Reading a Nanobody Interface on an AMED_5909 Family Protein

A tryptophan lies exposed on a helix of this target, beside a proline-rich loop, and the binder's longest loop rests against it. The target is an AMED_5909 family protein from Pseudonocardiaceae, and the binder is a nanobody. No binding has been measured here: the structures, and every verdict of better or worse, are computed.

Target sequence: MDERRPAAVWQDVQACQTLMQVHEALARLRPPKGADAARWVTYRRRSAAAYEQIADIDRGHHHEALYWAQRERTQANEIARHGVPKPGGSGAGQS
Starting nanobody: EVQLVESGGGLVQAGGSLRLSCAASGFTISNAIIYWYRQAPGKEREWVAAIITEDLLSYADSVKGRFTISRDNSKNTVYLQMNSLKPEDTAVYYCNVIREPNFFDLEFYWGQGTQVTVSS

Residues are numbered sequentially along each chain, so nanobody positions may differ from standard antibody schemes. The tryptophan is target Trp40. Around it lie Val84, Pro85, Lys86 and Pro87, with the basic residues Arg30, Lys33 and Arg44 close by. Further along, the target shows His23, Glu64, Tyr67 and a second tryptophan, Trp68. In the starting model, CDR3 of the binder covers the Trp40 end, with Phe103 and Phe104 against the greasy surface and Glu100 forming salt bridges to Arg30, Arg44 and Arg71. CDR1 and CDR2 cover the Trp68 end. Each round below compares a variant with the parent sequence, meaning the best design so far.

Explain what Ile33→Leu/Leu106→Ile does to the predicted binding of the binder. In the parent sequence, Ile33 in CDR1 rests on target Trp68, and Leu106 in CDR3 sits against Ala27 and Arg30.

Result: It is predicted to impair binding, and the parent sequence stays. The model gives no dependable placement for the variant, so its new contacts cannot be described. Both mutations only change the shape of a greasy side chain, so fit is a possible cause, but the round cannot say which position matters.

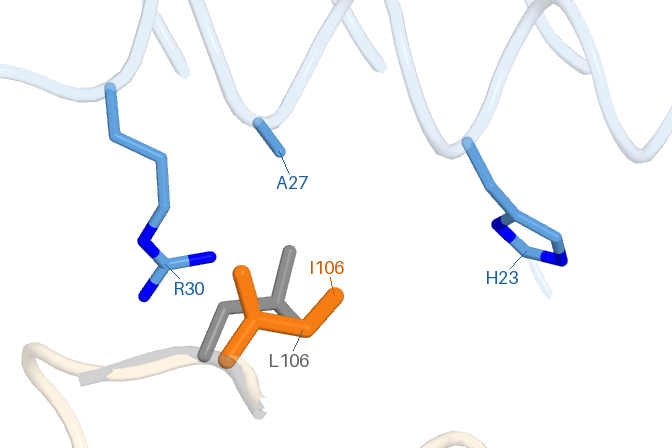
Close-up of Leu106→Ile, old side chain gray and new one orange, with target His23, Ala27 and Arg30 in blue. The close-ups each come from a single predicted structure, whose polar contacts are dashed; the text follows the consensus of the predictions, so the two can differ.

Is Phe103→Pro expected to be affinity-enhancing or affinity-reducing? Phe103, in CDR3, lies against target Trp40, Ile79, Val84 and Pro85, while its backbone hydrogen-bonds to Arg30 and Arg44.

Result: Expected to be reducing; the parent sequence is kept. The variant has no reliable modelled pose. A likely reason is that proline removes the aromatic ring and also lacks the backbone N–H that other residues have.

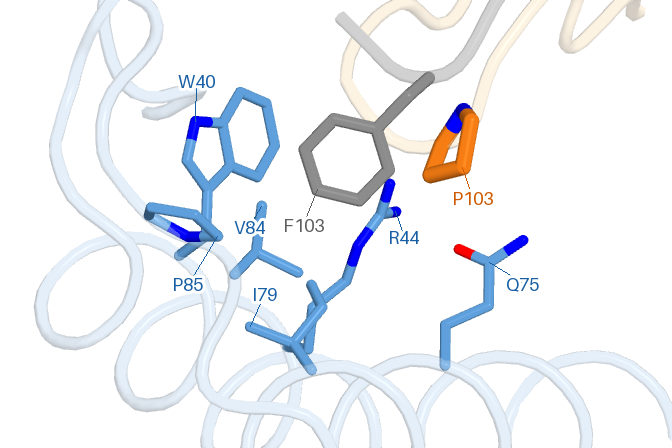
Close-up of Phe103→Pro with target Trp40, Arg44, Gln75, Ile79, Val84 and Pro85.

Is the predicted binding of the binder to the target lower or higher after Asp105→Ser/Leu106→Tyr? Asp105 forms a salt bridge with target Lys33, and its CDR3 neighbor Leu106 touches Ala27 and Arg30.

Result: Neither; it is essentially the same, and the parent sequence stays. Ser105 loses the salt bridge and only grazes Arg30, while Tyr106 keeps both of leucine's contacts. The Asp105 salt bridge may add little here, though a small loss at one position could be hidden by a small gain at the other.

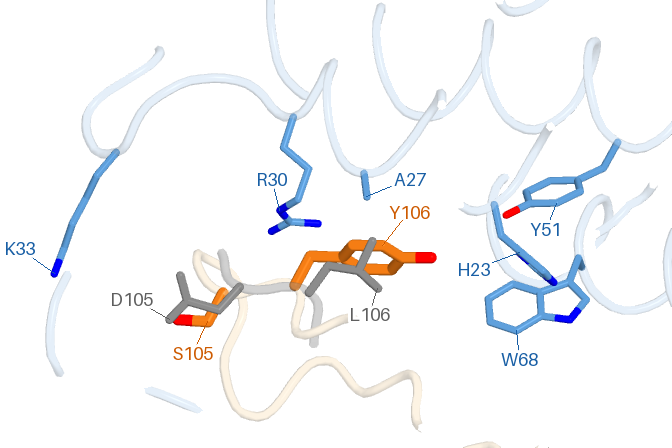
Close-up of Leu106→Tyr and Asp105→Ser with target His23, Ala27, Arg30, Lys33, Tyr51 and Trp68.

Explain what Phe103→Met/Leu106→Tyr does to the predicted binding of the binder. Phe103 again starts against Trp40, Ile79, Val84 and Pro85, with backbone hydrogen bonds to Arg30 and Arg44; Leu106 starts on Ala27 and Arg30.

Result: It is predicted to leave binding about unchanged, so neither mutation is carried forward. Met103 reproduces all of phenylalanine's listed contacts, and Tyr106 does the same for leucine. Elsewhere, binder Tyr35 loses its contact with Met20 and Phe104 its contact with Lys86. Methionine is long, flexible and greasy, which probably lets it stand in for the ring.

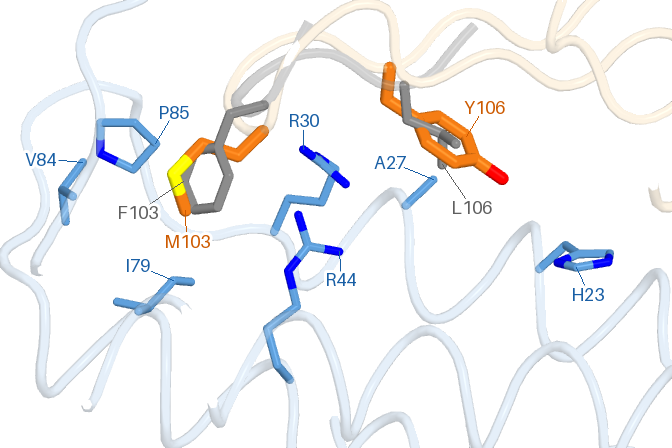
Close-up of Phe103→Met and Leu106→Tyr with target His23, Ala27, Arg30, Arg44, Ile79, Val84 and Pro85.

Is Phe104→Trp/Phe108→Ile expected to be affinity-enhancing or affinity-reducing? Phe104 lies across target Lys33, Trp40, Pro85, Lys86 and Pro87, with a backbone hydrogen bond to Arg30. Phe108, also in CDR3, touches His23 and Glu24.

Result: Expected to be enhancing, and the double variant becomes the new parent sequence. Trp104 keeps the backbone bond and covers Lys33, Gly34, Trp40, Val84 and Pro85, while Ile108 makes only slight contact with His23 and Ala27. The larger aromatic surface at 104 is a plausible source of the gain, but this round alone does not separate the two mutations.

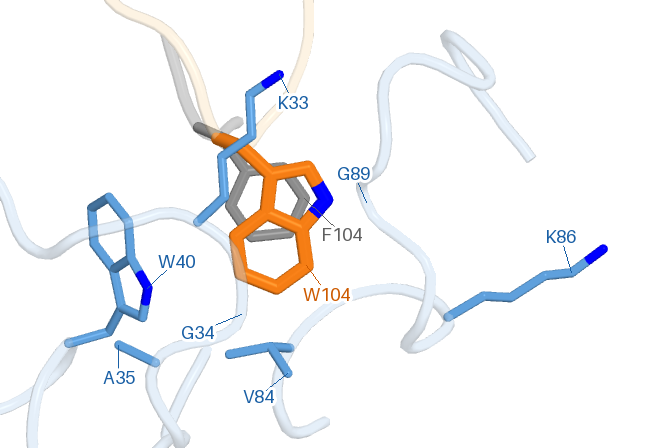
Close-up of Phe104→Trp with target Lys33, Gly34, Ala35, Trp40, Val84, Lys86 and Gly89.

Is the predicted binding of the binder to the target lower or higher after Glu100→Asn/Trp104→Val? Glu100 holds salt bridges to target Arg30, Arg44 and Arg71, and Trp104 has the contacts just described.

Result: Much lower, and the parent sequence stays. No trustworthy pose emerges. Asparagine has no charge to offer three arginines, and valine is far smaller than tryptophan; either loss could hurt, and their shares are unknown.

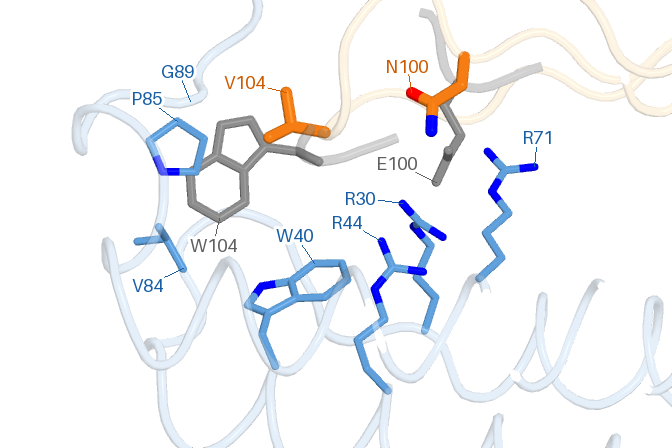
Close-up of Trp104→Val and Glu100→Asn, laid onto the earlier design's pose, with target Arg30, Trp40, Arg44, Arg71, Val84, Pro85 and Gly89.

Explain what Trp104→Pro does to the predicted binding of the binder. Only this CDR3 position changes, and Trp104 still spans Lys33, Gly34, Trp40, Val84 and Pro85, with its backbone bonded to Arg30.

Result: It is predicted to impair binding severely, so tryptophan is retained. The variant's placement is too uncertain to read contacts from. Proline gives up the broad aromatic surface and may also disturb the loop's backbone.

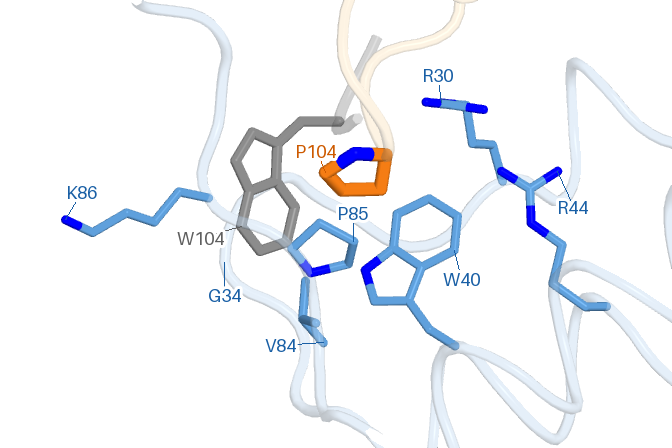
Close-up of Trp104→Pro with target Arg30, Gly34, Trp40, Arg44, Val84, Pro85 and Lys86.

Is Tyr35→Phe/Glu100→Asp expected to be affinity-enhancing or affinity-reducing? Tyr35, in CDR1, hydrogen-bonds to target His23 and Trp68; Glu100 pairs with Arg30, Arg44 and Arg71.

Result: Expected to be strongly reducing; the parent sequence is unchanged. The model settles on no clear pose. Phenylalanine lacks tyrosine's hydroxyl, and aspartate keeps the charge on a shorter side chain, so lost hydrogen bonds, poorer reach to the arginines, or both may be responsible.

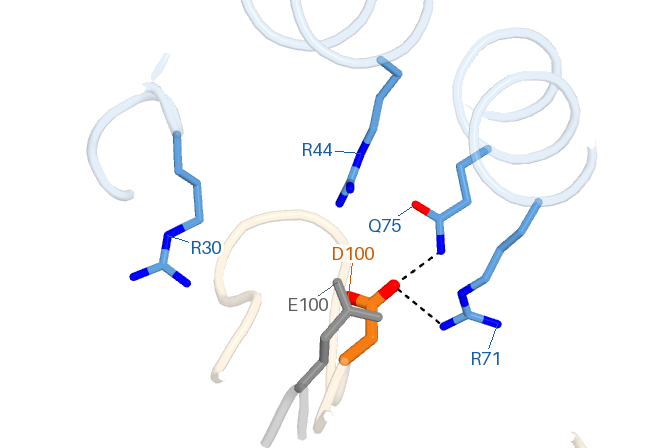
Close-up of Glu100→Asp with target Arg30, Arg44, Arg71 and Gln75.

Is the predicted binding of the binder to the target lower or higher after Phe103→Ile? In the current parent sequence, Phe103 still lies on Trp40, Ile79, Val84 and Pro85, and its backbone bonds to Arg30.

Result: Lower, and Phe103 stays. The new side chain cannot be placed with confidence. Isoleucine is greasy but shorter than phenylalanine or methionine and has no ring, so it probably fills the space less well.

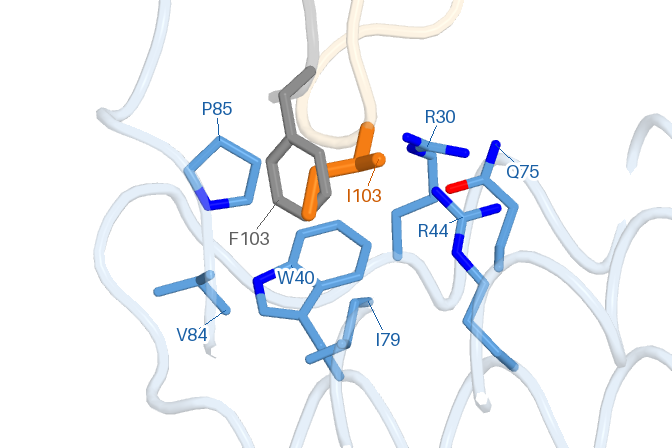
Close-up of Phe103→Ile with target Arg30, Trp40, Arg44, Gln75, Ile79, Val84 and Pro85.

Explain what Ile33→Thr/Ser58→Phe does to the predicted binding of the binder. Ile33 rests on target Trp68, while Ser58, in CDR2, touches and hydrogen-bonds to Glu64.

Result: It is predicted to enhance binding, and both mutations enter the parent sequence. Thr33 still touches Trp68, and Phe58 reaches His63 as well as Glu64. Tyr35 gains contact with His23, while Thr53 loses Tyr67, Ile98 loses Trp68 and Asp105 loses its salt bridge to Lys33. The added aromatic surface at 58 may outweigh these losses, but the pair is untested apart.

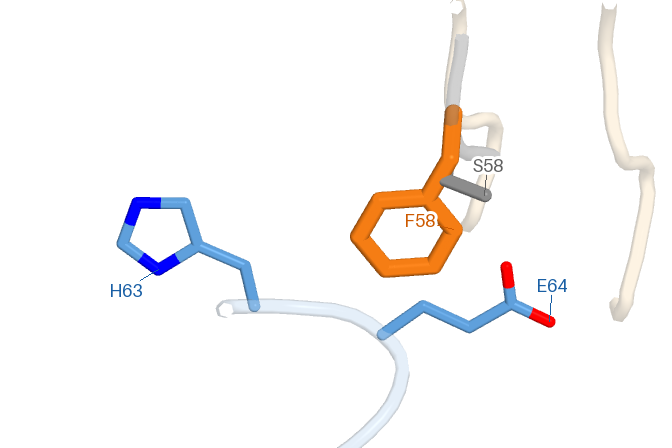
Close-up of Ser58→Phe with target His63 and Glu64.

Is Trp104→Phe expected to be affinity-enhancing or affinity-reducing? This restores the starting residue at 104 within the improved background, where tryptophan covers Lys33, Gly34, Trp40, Val84 and Pro85.

Result: Expected to be reducing, so Trp104 remains. Phe104 keeps the backbone bond to Arg30 and touches Lys33, Trp40, Lys86 and Pro87, but loses Gly34, Val84 and Pro85. Since this mutation stands alone, it supports tryptophan's own contribution, probably through its larger surface.

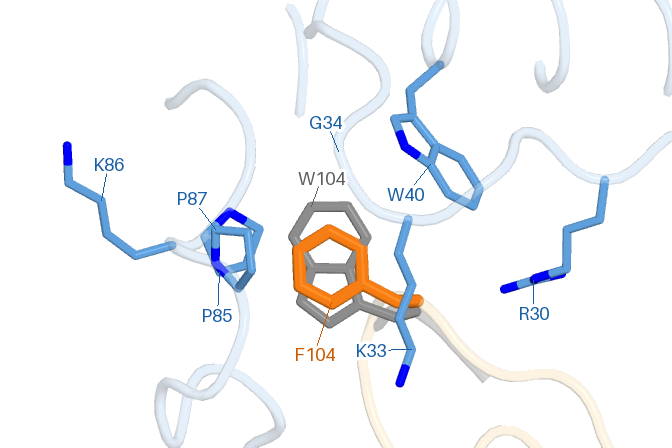
Close-up of Trp104→Phe with target Arg30, Lys33, Gly34, Trp40, Pro85, Lys86 and Pro87.

Is the predicted binding of the binder to the target lower or higher after Tyr35→Met/Ala50→Lys? Tyr35 touches and hydrogen-bonds to both His23 and Glu64; Ala50, in CDR2, makes only slight contact with Glu64.

Result: Much lower, and the parent sequence stays. No new contacts can be read, because the pose is unreliable. Methionine cannot replace tyrosine's side-chain hydrogen bonds. Lysine's charge could in principle suit Glu64, but its bulk may not fit where alanine was; the round does not separate the two effects.

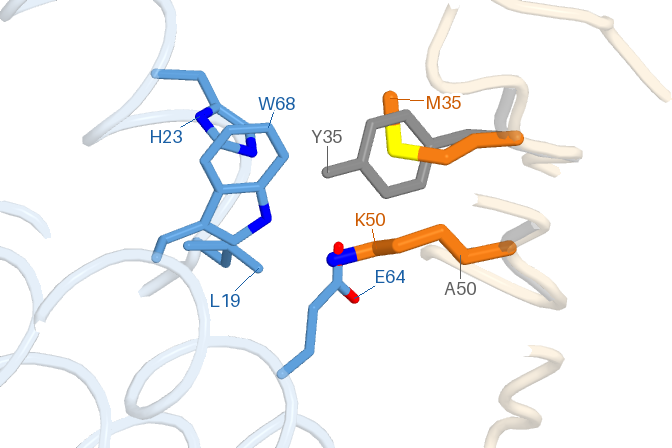
Close-up of Tyr35→Met and Ala50→Lys, laid onto the earlier design's pose, with target Leu19, His23, Glu64 and Trp68.

Explain what Ile98→Phe does to the predicted binding of the binder. Ile98 opens the CDR3 contact surface and, in the current parent sequence, touches His23 alone.

Result: It is predicted to enhance binding, and Phe98 is carried forward. The new side chain touches both His23 and Trp68, recovering a contact that isoleucine had at the start. An aromatic ring plausibly suits these two aromatic neighbors. Glu100 now also sits near Glu72, a like charge that does not prevent the gain.

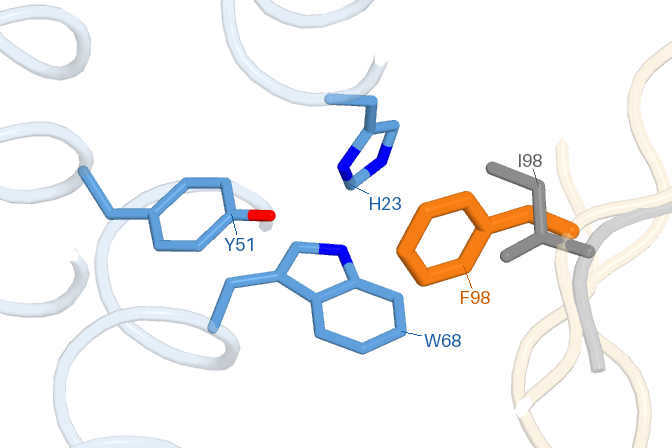
Close-up of Ile98→Phe with target His23, Tyr51 and Trp68.

Is Trp104→Ser/Leu106→Phe expected to be affinity-enhancing or affinity-reducing? Trp104 covers the surface around Trp40 and Pro85, and Leu106 touches Ala27 and Arg30.

Result: Expected to be strongly reducing; neither mutation is kept. Ser104 retains the backbone bond to Arg30 but touches only Trp40, and Phe106 keeps Ala27 but not Arg30. Phe103 gains a backbone bond to Arg44, evidently not enough to compensate. The small, polar serine probably leaves greasy surface uncovered, though Phe106 may share the blame.

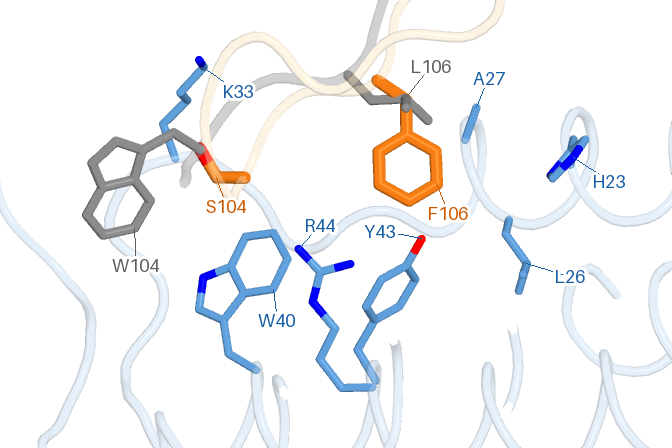
Close-up of Trp104→Ser and Leu106→Phe with target His23, Leu26, Ala27, Lys33, Trp40, Tyr43 and Arg44.

Is the predicted binding of the binder to the target lower or higher after Leu106→Val? Leu106 sits on Ala27 and Arg30, as before.

Result: Higher, and Val106 joins the parent sequence. Valine keeps both contacts, and nearby Ile108 gains one with His23. A smaller side chain may let the loop settle better, but the contacts at 106 itself do not explain the improvement.

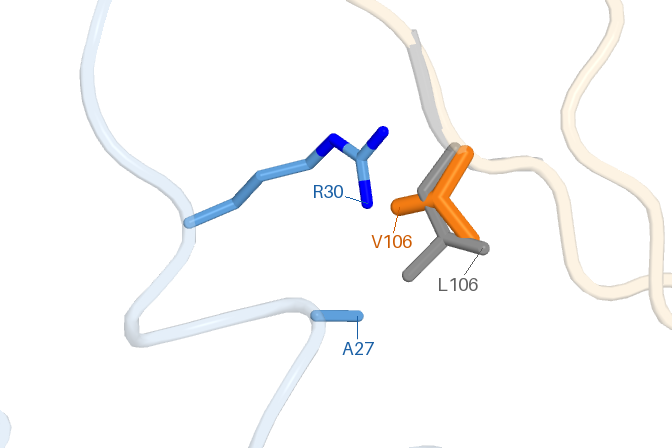
Close-up of Leu106→Val with target Ala27 and Arg30.

Explain what Asp105→Gly does to the predicted binding of the binder. Asp105 has its salt bridge to target Lys33 in this parent sequence.

Result: It is predicted to leave binding about unchanged, so Asp105 stays. Gly105 loses the salt bridge but gains a backbone hydrogen bond to Arg30. That exchange may balance out, and it suggests the aspartate's charge is not essential.

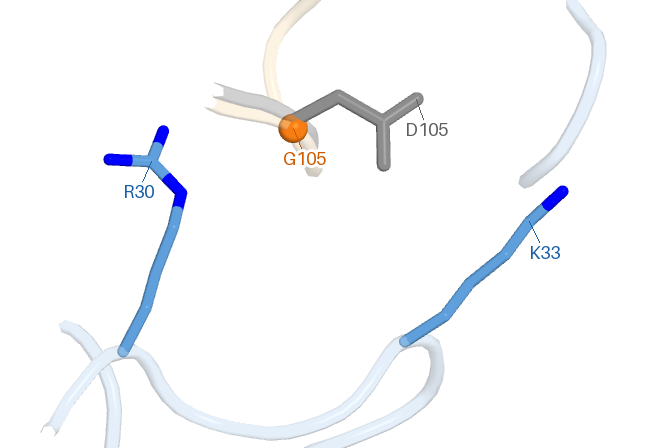
Close-up of Asp105→Gly with target Arg30 and Lys33.

Is Leu56→Ser expected to be affinity-enhancing or affinity-reducing? Leu56, in CDR2, lies against target Tyr67.

Result: Expected to be reducing, and leucine is retained. Ser56 has little more than a glancing contact with Tyr67. The likely reason is that a short, polar side chain covers the tyrosine ring less well than a greasy one.

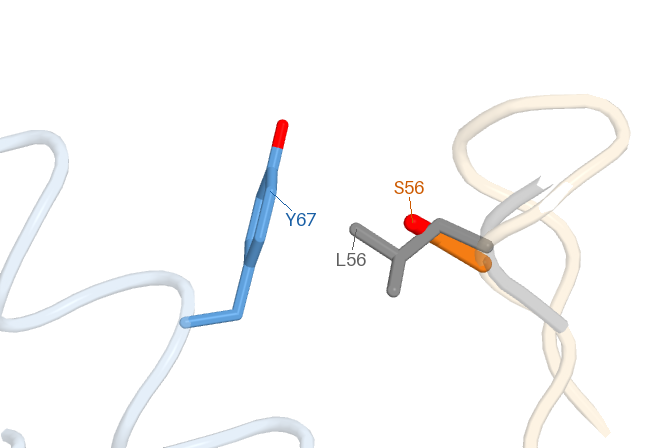
Close-up of Leu56→Ser with target Tyr67.

Is the predicted binding of the binder to the target lower or higher after Phe98→Pro/Phe103→Leu? Phe98 touches His23 and Trp68; Phe103 lies on Trp40, Ile79, Val84 and Pro85, with its backbone bonded to Arg30.

Result: Much lower, and both phenylalanines stay. The variant has no dependable pose. Two aromatic rings disappear at once, and proline may also bend the loop, so the damage cannot be assigned to one position.

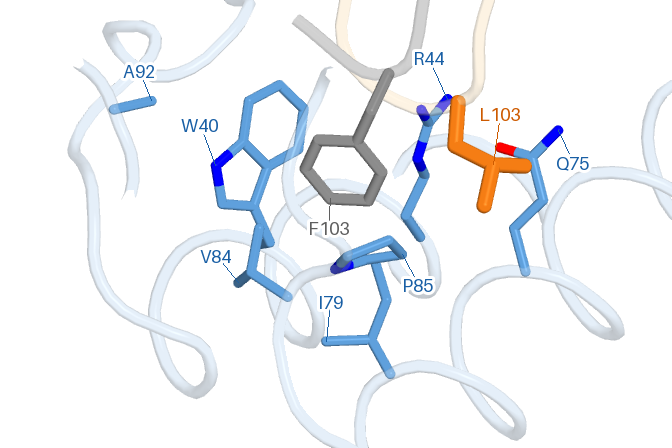
Close-up of Phe103→Leu with target Trp40, Arg44, Gln75, Ile79, Val84, Pro85 and Ala92.

Explain what Thr33→Ile/Glu100→Ile does to the predicted binding of the binder. Thr33 touches Trp68, and Glu100 pairs with Arg30, Arg44 and Arg71 while lying near the like-charged Glu72.

Result: It is predicted to impair binding severely, and the parent sequence stands. Ile33 keeps its contact with Trp68, and Ile100 turns to Trp68 too, but all three salt bridges vanish and Ile52 loses Trp68. Leaving three arginines without their acidic partner is the likeliest cause, though Ile33 is not cleared.

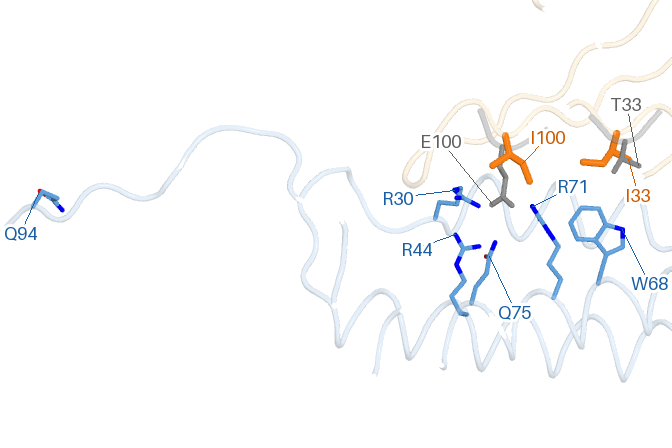
Close-up of Glu100→Ile and Thr33→Ile with target Arg30, Arg44, Trp68, Arg71, Gln75 and Gln94.

The best design overall carries Thr33, Phe58, Phe98, Trp104, Val106 and Ile108, and its predicted binding is far better than the starting nanobody's.

Final nanobody: EVQLVESGGGLVQAGGSLRLSCAASGFTISNATIYWYRQAPGKEREWVAAIITEDLLFYADSVKGRFTISRDNSKNTVYLQMNSLKPEDTAVYYCNVFREPNFWDVEIYWGQGTQVTVSS

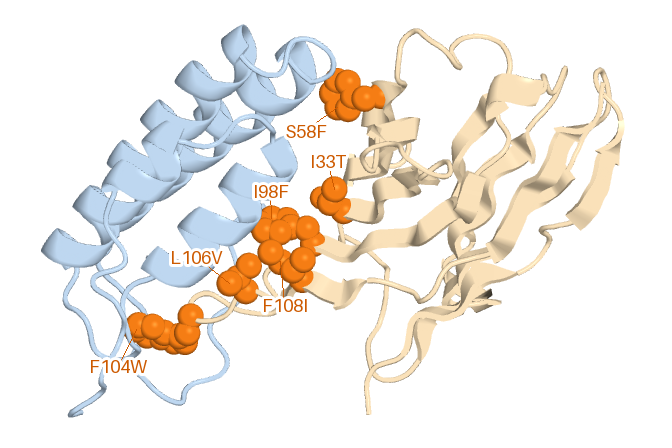
The whole final complex, target pale blue and binder pale orange, with the side chains that differ from the start as orange spheres.

What does this target want from a binder? The predictions favor a broad aromatic side chain at 104, against Trp40 and Pro85: tryptophan beats phenylalanine directly, and valine, proline and serine all accompany large losses. At 103 they favor phenylalanine, with methionine apparently tolerated; isoleucine and proline are worse. At 98, phenylalanine suits His23 and Trp68 better than isoleucine, and at 56 a greasy leucine suits Tyr67 better than serine.

Glutamate at 100 is best kept facing the arginines, and tyrosine at 35 facing His23 and Glu64. Every replacement at either position fares far worse, but always alongside a second mutation, so this advice is strong rather than proven. At 106, valine is favored over leucine. Position 105 is permissive. Thr33 with Phe58 helps as a pair, and Ile108 arrives together with Trp104, so their separate worth remains open. Above all, the predictions advise against proline in the contacting part of CDR3, small or polar side chains over the greasy surface, and the loss of the acid that answers the arginines.